Q: The target is RAB7A-interacting MON1-CCZ1 complex subunit 1-like isoform X1 from Acropora muricata, possibly just one domain of it.

Target sequence: MAEKSKVHMKQRFTELLEECADIRKGIFDFAQLPLLEKAESKCKRCLSVCEKGQASTNKEMAMKIVQGYTEALLDVTYVVECQLVNEDFPEDRSAKEIKHLIGRLDQPETLVMEIFGSEVKVCGQLLRQRVDVLGVEMLECLSWRCGALFYMYCHTVFNDSKRK

Starting nanobody: QWQLVESGGGLVQAGGSLRLSCTASGFTVSDSYMGWYRQTAGNEREWVAFILTDGDTNYADSVKGRFTISRDNAKNTVYLQMNSLKPEDTAVYYCAAADVEYYGYFRAVLVYWGQGTPVTVSS

The predicted pose of the binder on its target:
């Protein structure tokens, strides 16, 4: 693992932990906190490994760190969705927050390319690389989650336009 | 298999104190998300306090500064120390434990409840 890859991983975990801290300020419900704590724990564990440099030369450990980031990100999307449901999708921010989550779901595959993809030139090679690092089950989760959030975004925008 | 048994409720004068206990069986409290809820007649349960696996705590605004949640890992027990009690604290208090479940593409938090312990604060 190159020093650049370590910086990219640290940046992703730091950003996600900052988002978790912001979410925690607004949580009133016992049902949200356990999942948020799971996400925070995954981030802290992976960040500790990155800071110690243990992932710099071990491909398998680097793959586990990318997988850990992806799991934490998925957890956070559910925490945010639960918060929006509890607040009955506030018109002033719901579409914006959902759009933000959709954008964040691109990050696992971007991270795979940054760390492992040095000369990937064709679409089939990109898919195989993503399967090798993330696995079929996790890629299915990302696809389903992205689709669900996109559907939710479109529905939210439609309902907001009807209210106006 | 997950069981929670509350104790320590009763009748107390306003301004007084009570300590509720919740003993768990079938799981370890230090590995779980633990909390207290309360319920008055005809209303939904409202959260009071929770403690995370890392020991971090949070409280409802109505009880901040008066109530303290803690745990004793050796006894597999969670406590709610209630000080400066008011008549509006009168409720049935429930211990709760939460577990995070992963179902393929989905995440869920399952909440397990005790039987409840009644607390009455007289004026």
């Amino acid at each position: 693992m190159a020093e650049k890859s370590k910086v990219h991983m640290k940046q992703r975990f730091t950003e996600l932990l900052e988002e978790c801290a912001d979410i925690r300020k607004g949580i009133f419900d016992f049902a949200q906190l356990p999942l948020l704590e799971k996400a925070e724990s995954k981030c802290k564990r992976c960040l500790s490994v990155c800071e110690k440099g243990q992932a710099s030369t071990n491909k398998e450990m680097a793959m586990k760190i990318v997988q850990g980031y992806t799991e934490a990100l998925l957890d956070v999307t559910y925490v945010v969705e639960c918060q929006l449901v509890n607040e009955d999708f506030p018109e002033d921010r719901s579409a914006k927050e959902i759009k933000h989550l959709i954008g964040r779901l691109d990050q696992p595959e971007t991270l795979v390319m940054e760390i492992f993809g040095s000369e990937v030139k064709v679409c089939g090679q990109l898919l195989r690389q993503r399967v090798d690092v993330l696995g079929v089950e996790m890629l299915e989760c990302l696809s389903w989650r992205c689709g669900a959030l996109f559907y939710m975004y479109c529905h939210t925008v439609f309902n907001d336009s009807k209210r106006k | 298999q997950w069981q929670l048994v509350e104790s320590g409720g009763g009748l107390v004068q306003a301004g007084g104190s009570l300590r509720l206990s919740c003993t768990a069986s079938g799981f370890t409290v230090s590995d779980s998300y633990m909390g207290w809820y309360r319920q008055t007649a005809g209303n939904e349960r409202e959260w009071v306090a929770f403690i995370l696996t890392d020991g971090d705590t949070n409280y409802a605004d109505s009880v901040k500064g008066r109530f303290t949640i803690s745990r004793d890992n050796a006894k597999n027990t969670v406590y709610l120390q209630m000080n400066s009690l008011k008549p509006e604290d009168t409720a049935v208090y429930y211990c709760a434990a939460a577990d995070v479940e992963y179902y393929g593409y989905f995440r869920a938090v399952l909440v397990y409840w005790g039987q409840g312990t009644p607390v009455t604060v007289s004026s």

Numbering each chain sequentially, how does this binder sit?

A: Its CDRs and framework surround the target's Phe30 and Pro34. Binder Tyr33 and Thr53 hydrogen-bond to target Glu37, while CDR3 reaches target Lys42, Glu71, Asp75 and Trp144. All structures and binding outcomes here are computed predictions, not measurements.

Q: Do Tyr33→His in CDR1 and Ala98→Phe in CDR3 hurt or help binding?

A: They hurt, by prediction. Both original residues touch target Phe30, and the mutant has no reliable pose. Phenylalanine may crowd that spot, but neither swap can be blamed alone.

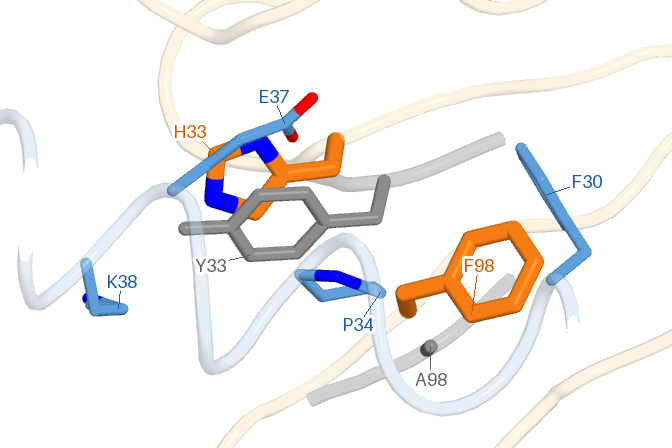
Tyr33→His and Ala98→Phe near target Phe30 and Glu37, with old side chains gray, new ones orange and target residues blue. Only one of the repeated predictions is pictured each time, with dashes for its possible hydrogen bonds; the text follows the consensus of the predictions, so the two can differ.

Q: Is the Tyr33→Ala mutant a weaker or stronger partner?

A: Stronger in the model, and it becomes the best design so far. Alanine gives up target Lys38 and the hydrogen bond to Glu37 but keeps Phe30 and Pro34, while binder Val111 gains target Ala31. A smaller side chain may let the surfaces settle closer.

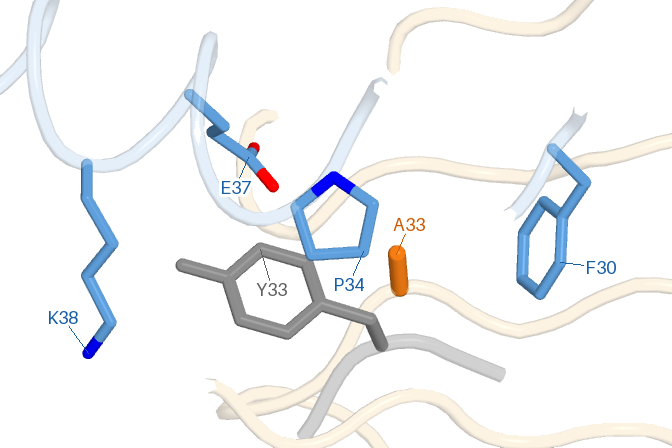
Tyr33→Ala beside target Phe30, Pro34, Glu37 and Lys38.

Q: Does Ala33→Tyr with Phe106→Arg in CDR3 raise binding?

A: No, it lowers predicted binding. Tyrosine regains its hydrogen bond to target Glu37, but binder Ala98 loses target Pro34 and binder Val111 loses target Ala31. Arginine trades phenylalanine's packing against target Trp144 for a graze of Tyr78. Either change could be costly.

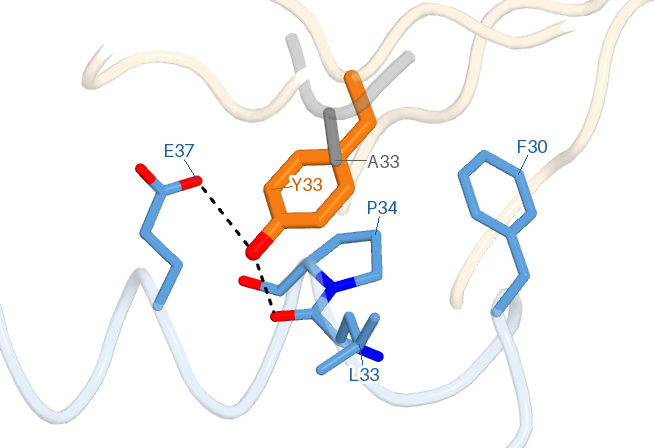
Ala33→Tyr beside target Phe30, Pro34 and Glu37.

Q: What are Arg107→Leu and Val109→Ala, both in CDR3, likely to do?

A: Greatly diminish binding, the prediction says. Arginine's salt bridges to target Glu71 and Asp75 become impossible, and alanine offers less than valine to target Ala31 and Pro34. Without a dependable pose, the cause stays open.

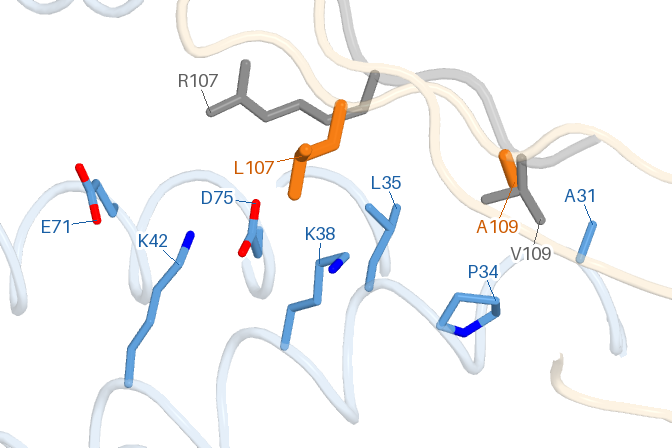
Arg107→Leu and Val109→Ala near target Ala31, Pro34, Glu71 and Asp75.

Q: Do the CDR3 swaps Asp99→Gly and Arg107→Ile hurt or help?

A: They help predicted binding, and both carry forward. Isoleucine loses the salt bridges but still rests on target Leu35 and Tyr78, which suit a hydrophobic side chain. Glycine brushes target Pro34, where aspartate has no steady partner, and may relax the loop. Binder Asp54 also gains a salt bridge to target Arg24. The credit belongs to the pair.

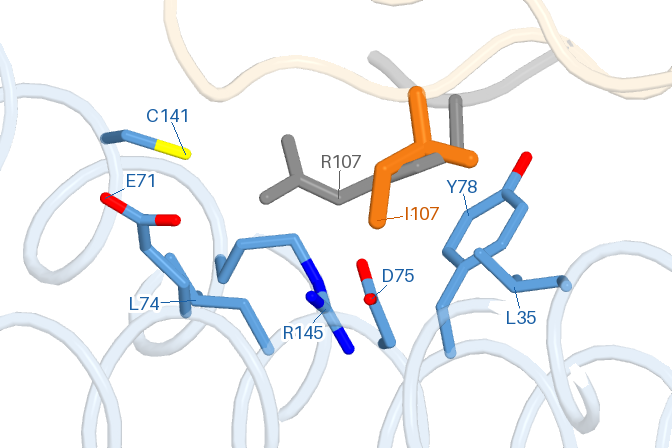
Arg107→Ile among target Leu35, Glu71, Asp75 and Tyr78.

Q: Does Ala98→Leu make a weaker or stronger partner?

A: A far weaker one is predicted. Alanine nestles against target Phe30, Ala31 and Pro34, whereas the mutant cannot be placed with confidence. There is probably too little room for leucine.

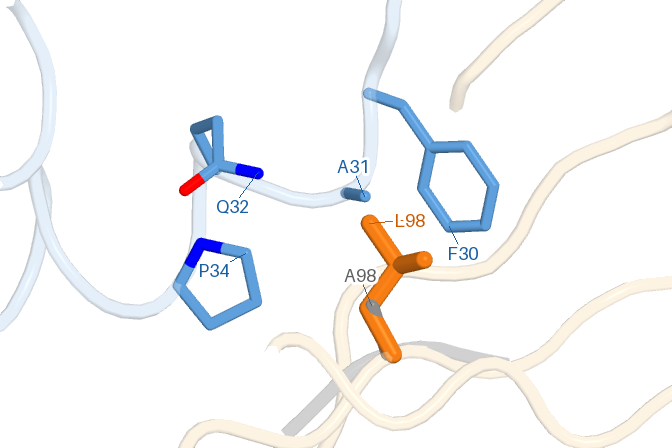
Ala98→Leu, laid onto the earlier design's pose, near target Phe30, Ala31 and Pro34.

Q: Do Leu52→Lys in CDR2 and Val100→Met in CDR3 raise binding?

A: No, computed binding drops steeply. Leucine lies against target Leu33 and Glu37, and valine against target Pro34 and Leu35. Added charge or length may disturb this largely nonpolar packing, though no clear pose shows how.

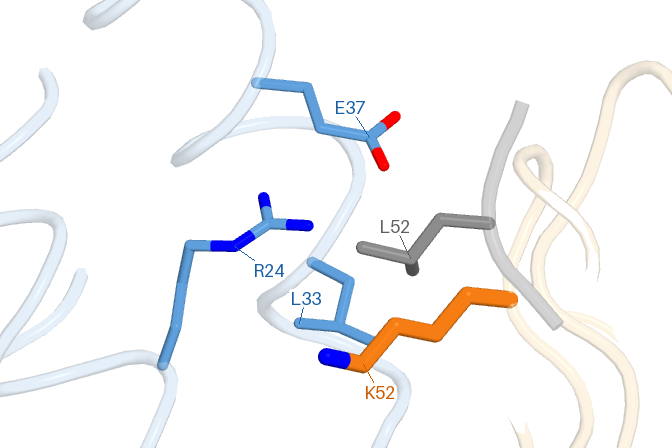
Leu52→Lys near target Arg24, Leu33 and Glu37.

Q: What should Asn58→Arg in CDR2 and Tyr105→Met in CDR3 do?

A: They are expected to diminish binding. Asparagine only skims target Arg24; arginine hydrogen-bonds to its backbone but brings like charges together, and binder Asp54 loses its salt bridge. Methionine keeps target Cys141 and gains Glu140, but drops tyrosine's contacts with target Glu71, Glu137 and Met138.

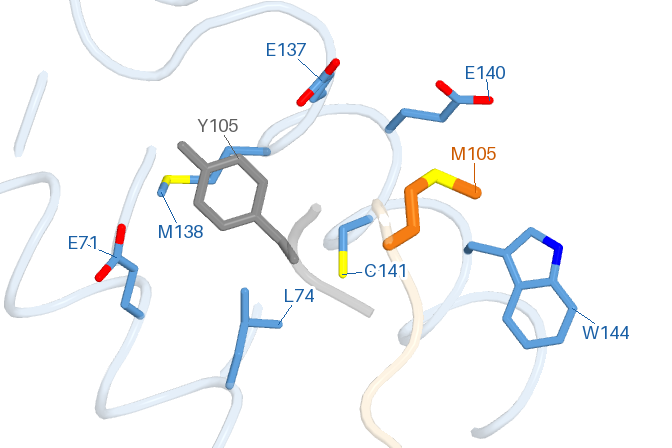
Tyr105→Met among target Glu71, Glu137, Met138 and Cys141.

Q: Do Val109→Ile and Val111→Leu in CDR3 hurt or help?

A: They help in the model, and both join the best design so far. Each keeps target Ala31, while isoleucine adds target Tyr78 and leucine adds target Phe30. The extra hydrophobic packing seems to outweigh losing binder Asp54's salt bridge.

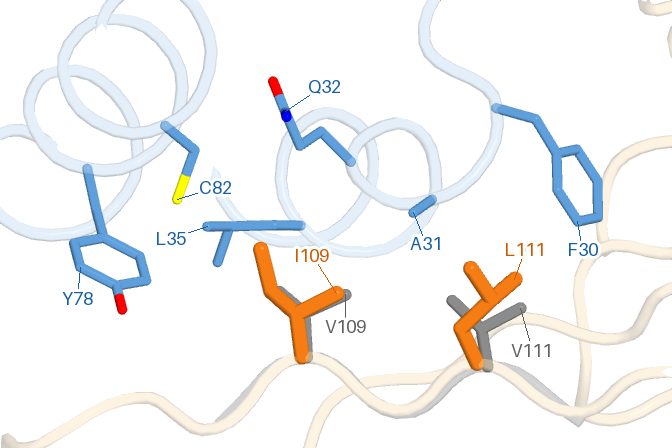
Val109→Ile and Val111→Leu beside target Phe30, Ala31 and Tyr78.

Q: Is a mutant with Gly35→Tyr in CDR1 and Gly99→Met weaker or stronger?

A: Much weaker, as modelled. Tyrosine turns a faint contact with target Phe30 into a hydrogen bond to its backbone, but the binder shifts, and its Ala33, Tyr37 and Ala96 all lose that residue. Methionine finds no steady partner where glycine brushes target Pro34. Added bulk probably displaces the binder.

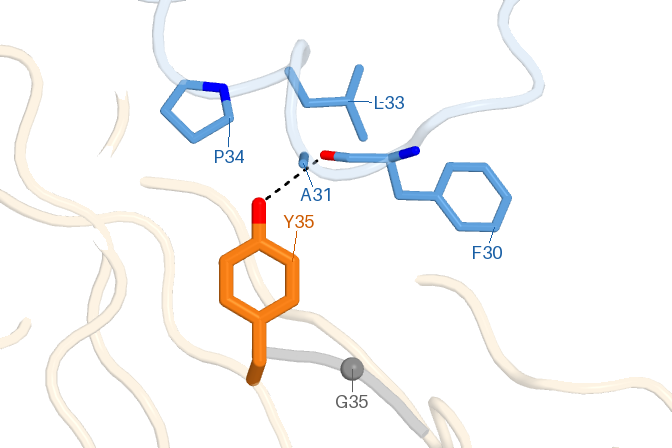
Gly35→Tyr near target Phe30, Ala31, Leu33 and Pro34.

Q: Does Ala98→Val with Ile107→Arg raise binding?

A: No, predicted binding falls sharply. Arginine, replacing isoleucine at target Leu35 and Tyr78, could in principle restore salt bridges, but no trustworthy pose emerges. Crowding by valine near target Phe30 would fit the Ala98→Leu result.

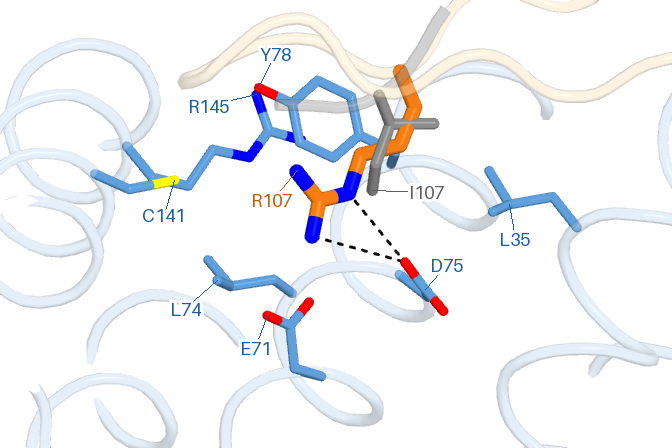
Ile107→Arg among target Leu35, Glu71, Asp75 and Tyr78.

Q: What are Ala98→Ile and Ile109→Phe likely to do?

A: Severely diminish predicted binding. Both enlarge side chains already touching target Ala31, so overpacking is plausible, though the mutant's placement is uncertain.

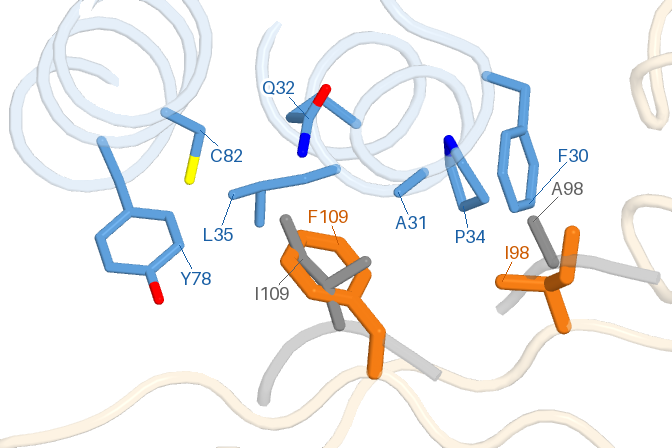
Ala98→Ile and Ile109→Phe near target Phe30, Ala31, Pro34 and Tyr78.

Q: Do Ala97→Lys and Val100→Ile in CDR3 hurt or help?

A: They hurt badly in the prediction. Lysine puts a long, charged chain where alanine just reaches target Phe30, and isoleucine adds bulk where valine meets target Pro34 and Leu35. The new contacts are unresolved, and either swap could be responsible.

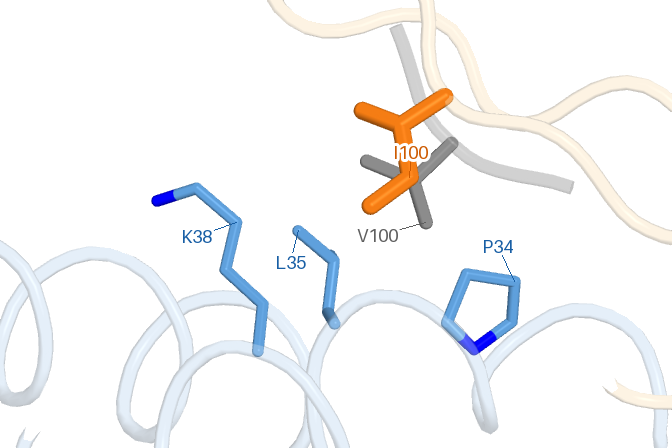
Val100→Ile beside target Pro34, Leu35 and Lys38.

Q: Do Tyr102→Lys and Ile109→Gly in CDR3 make a weaker or stronger partner?

A: Far weaker, by prediction, with no settled pose. Tyrosine lies along target Lys38 and hydrogen-bonds to target Lys42 and Asp75, so another lysine may be repelled. Glycine also removes the side chain touching target Ala31 and Tyr78.

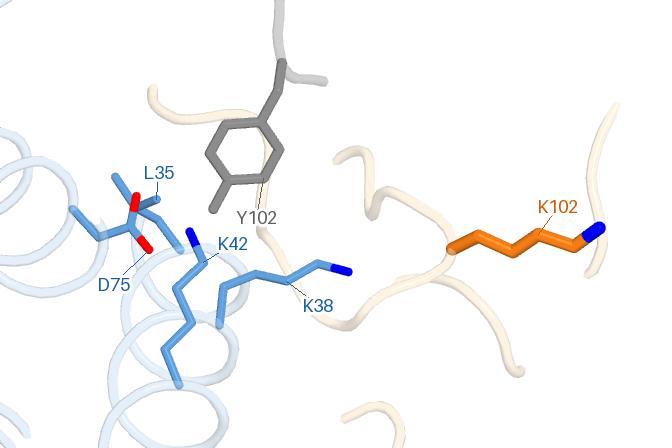
Tyr102→Lys, laid onto the earlier design's pose, near target Lys38, Lys42 and Asp75.

Q: Do Leu52→Val and Asp54→Gly in CDR2 raise binding?

A: No, predicted binding is about flat, and neither is kept. Valine preserves leucine's contacts with target Leu33 and Glu37. Glycine removes a negative charge near that glutamate, with no evident net benefit.

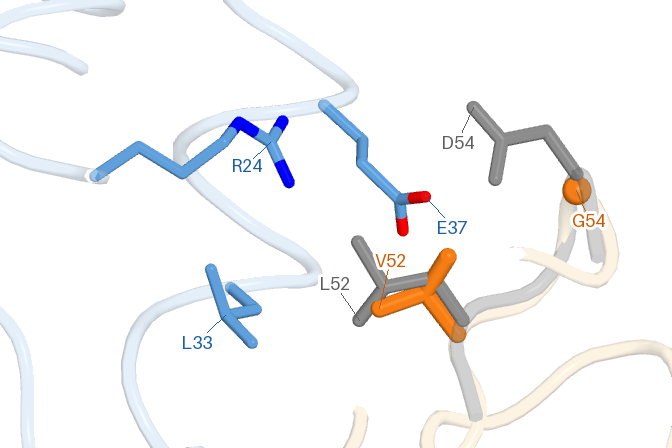
Leu52→Val and Asp54→Gly near target Arg24, Leu33 and Glu37.

Q: What is the likely effect of Ala33→Lys with Tyr102→Arg?

A: A large loss in computed binding. Lysine brings charge where alanine touches the target's nonpolar Phe30 and Pro34, and arginine replaces tyrosine beside target Lys38 and Lys42. Both look mismatched, though there is no firm pose to confirm it.

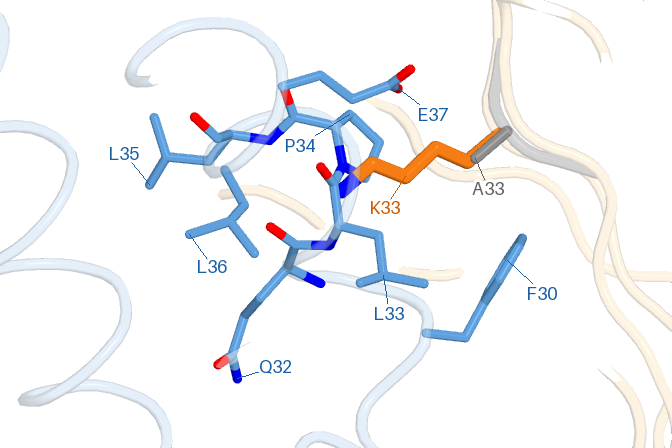
Ala33→Lys, laid onto the earlier design's pose, near target Phe30, Pro34 and Glu37.

Q: Does Tyr102→Phe hurt or help?

A: It hurts predicted binding greatly and leaves no convincing pose. Only the hydroxyl is removed, which suggests that tyrosine's hydrogen bonds to target Lys42 and Asp75 anchor the loop.

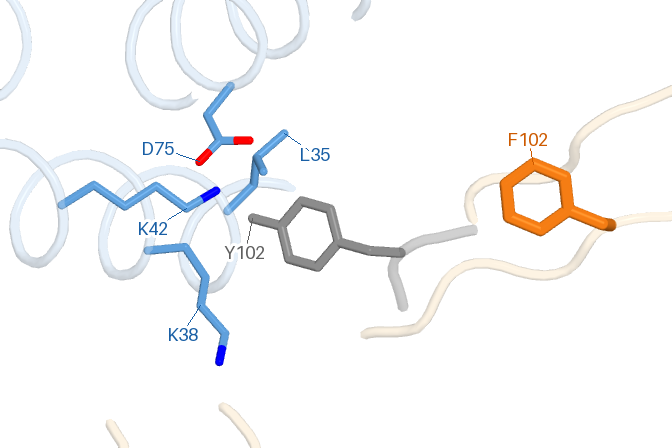
Tyr102→Phe, laid onto the earlier design's pose, near target Lys38, Lys42 and Asp75.

Q: Which design comes out best overall?

A: The one carrying Tyr33→Ala, Asp99→Gly, Arg107→Ile, Val109→Ile and Val111→Leu. It is predicted to bind far better than the start, with moderate confidence in its interface.

Final sequence: QWQLVESGGGLVQAGGSLRLSCTASGFTVSDSAMGWYRQTAGNEREWVAFILTDGDTNYADSVKGRFTISRDNAKNTVYLQMNSLKPEDTAVYYCAAAGVEYYGYFIAILLYWGQGTPVTVSS

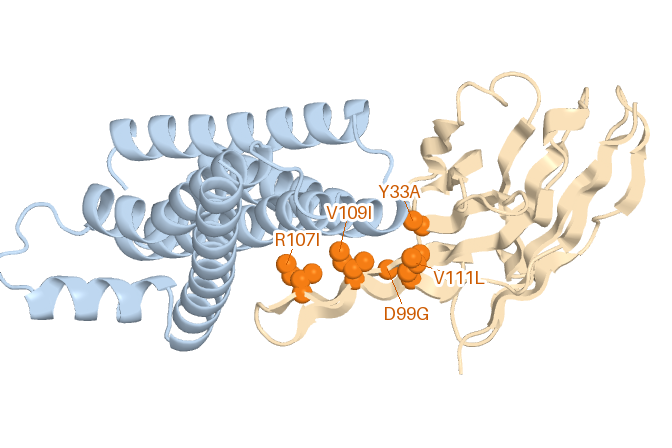
The final complex, with the target pale blue, the binder pale orange and side chains that differ from the start as orange spheres.

Q: What does this target want from a binder?

A: The predictions favor a close, nonpolar fit around target Phe30, Ala31 and Pro34. The binder supplies it with small Ala33, Ala96 and Ala98, flanked by Tyr37, Phe50 and Leu111. Its aliphatic Val100, Ile107 and Ile109 extend that surface across target Leu35 and Tyr78, and its aromatic Tyr105 and Phe106 cover the patch around target Cys141.

Among polar contacts, the best supported are binder Tyr102's hydrogen bonds to target Lys42 and Asp75, whereas the starting salt bridges appear dispensable. The predictions argue against removing that hydroxyl or enlarging binder Ala98. Less certainly, since those swaps come in pairs, they disfavor bulk at binder position 35, shrinking position 109, and positive charge at positions 33, 52, 97 and 102.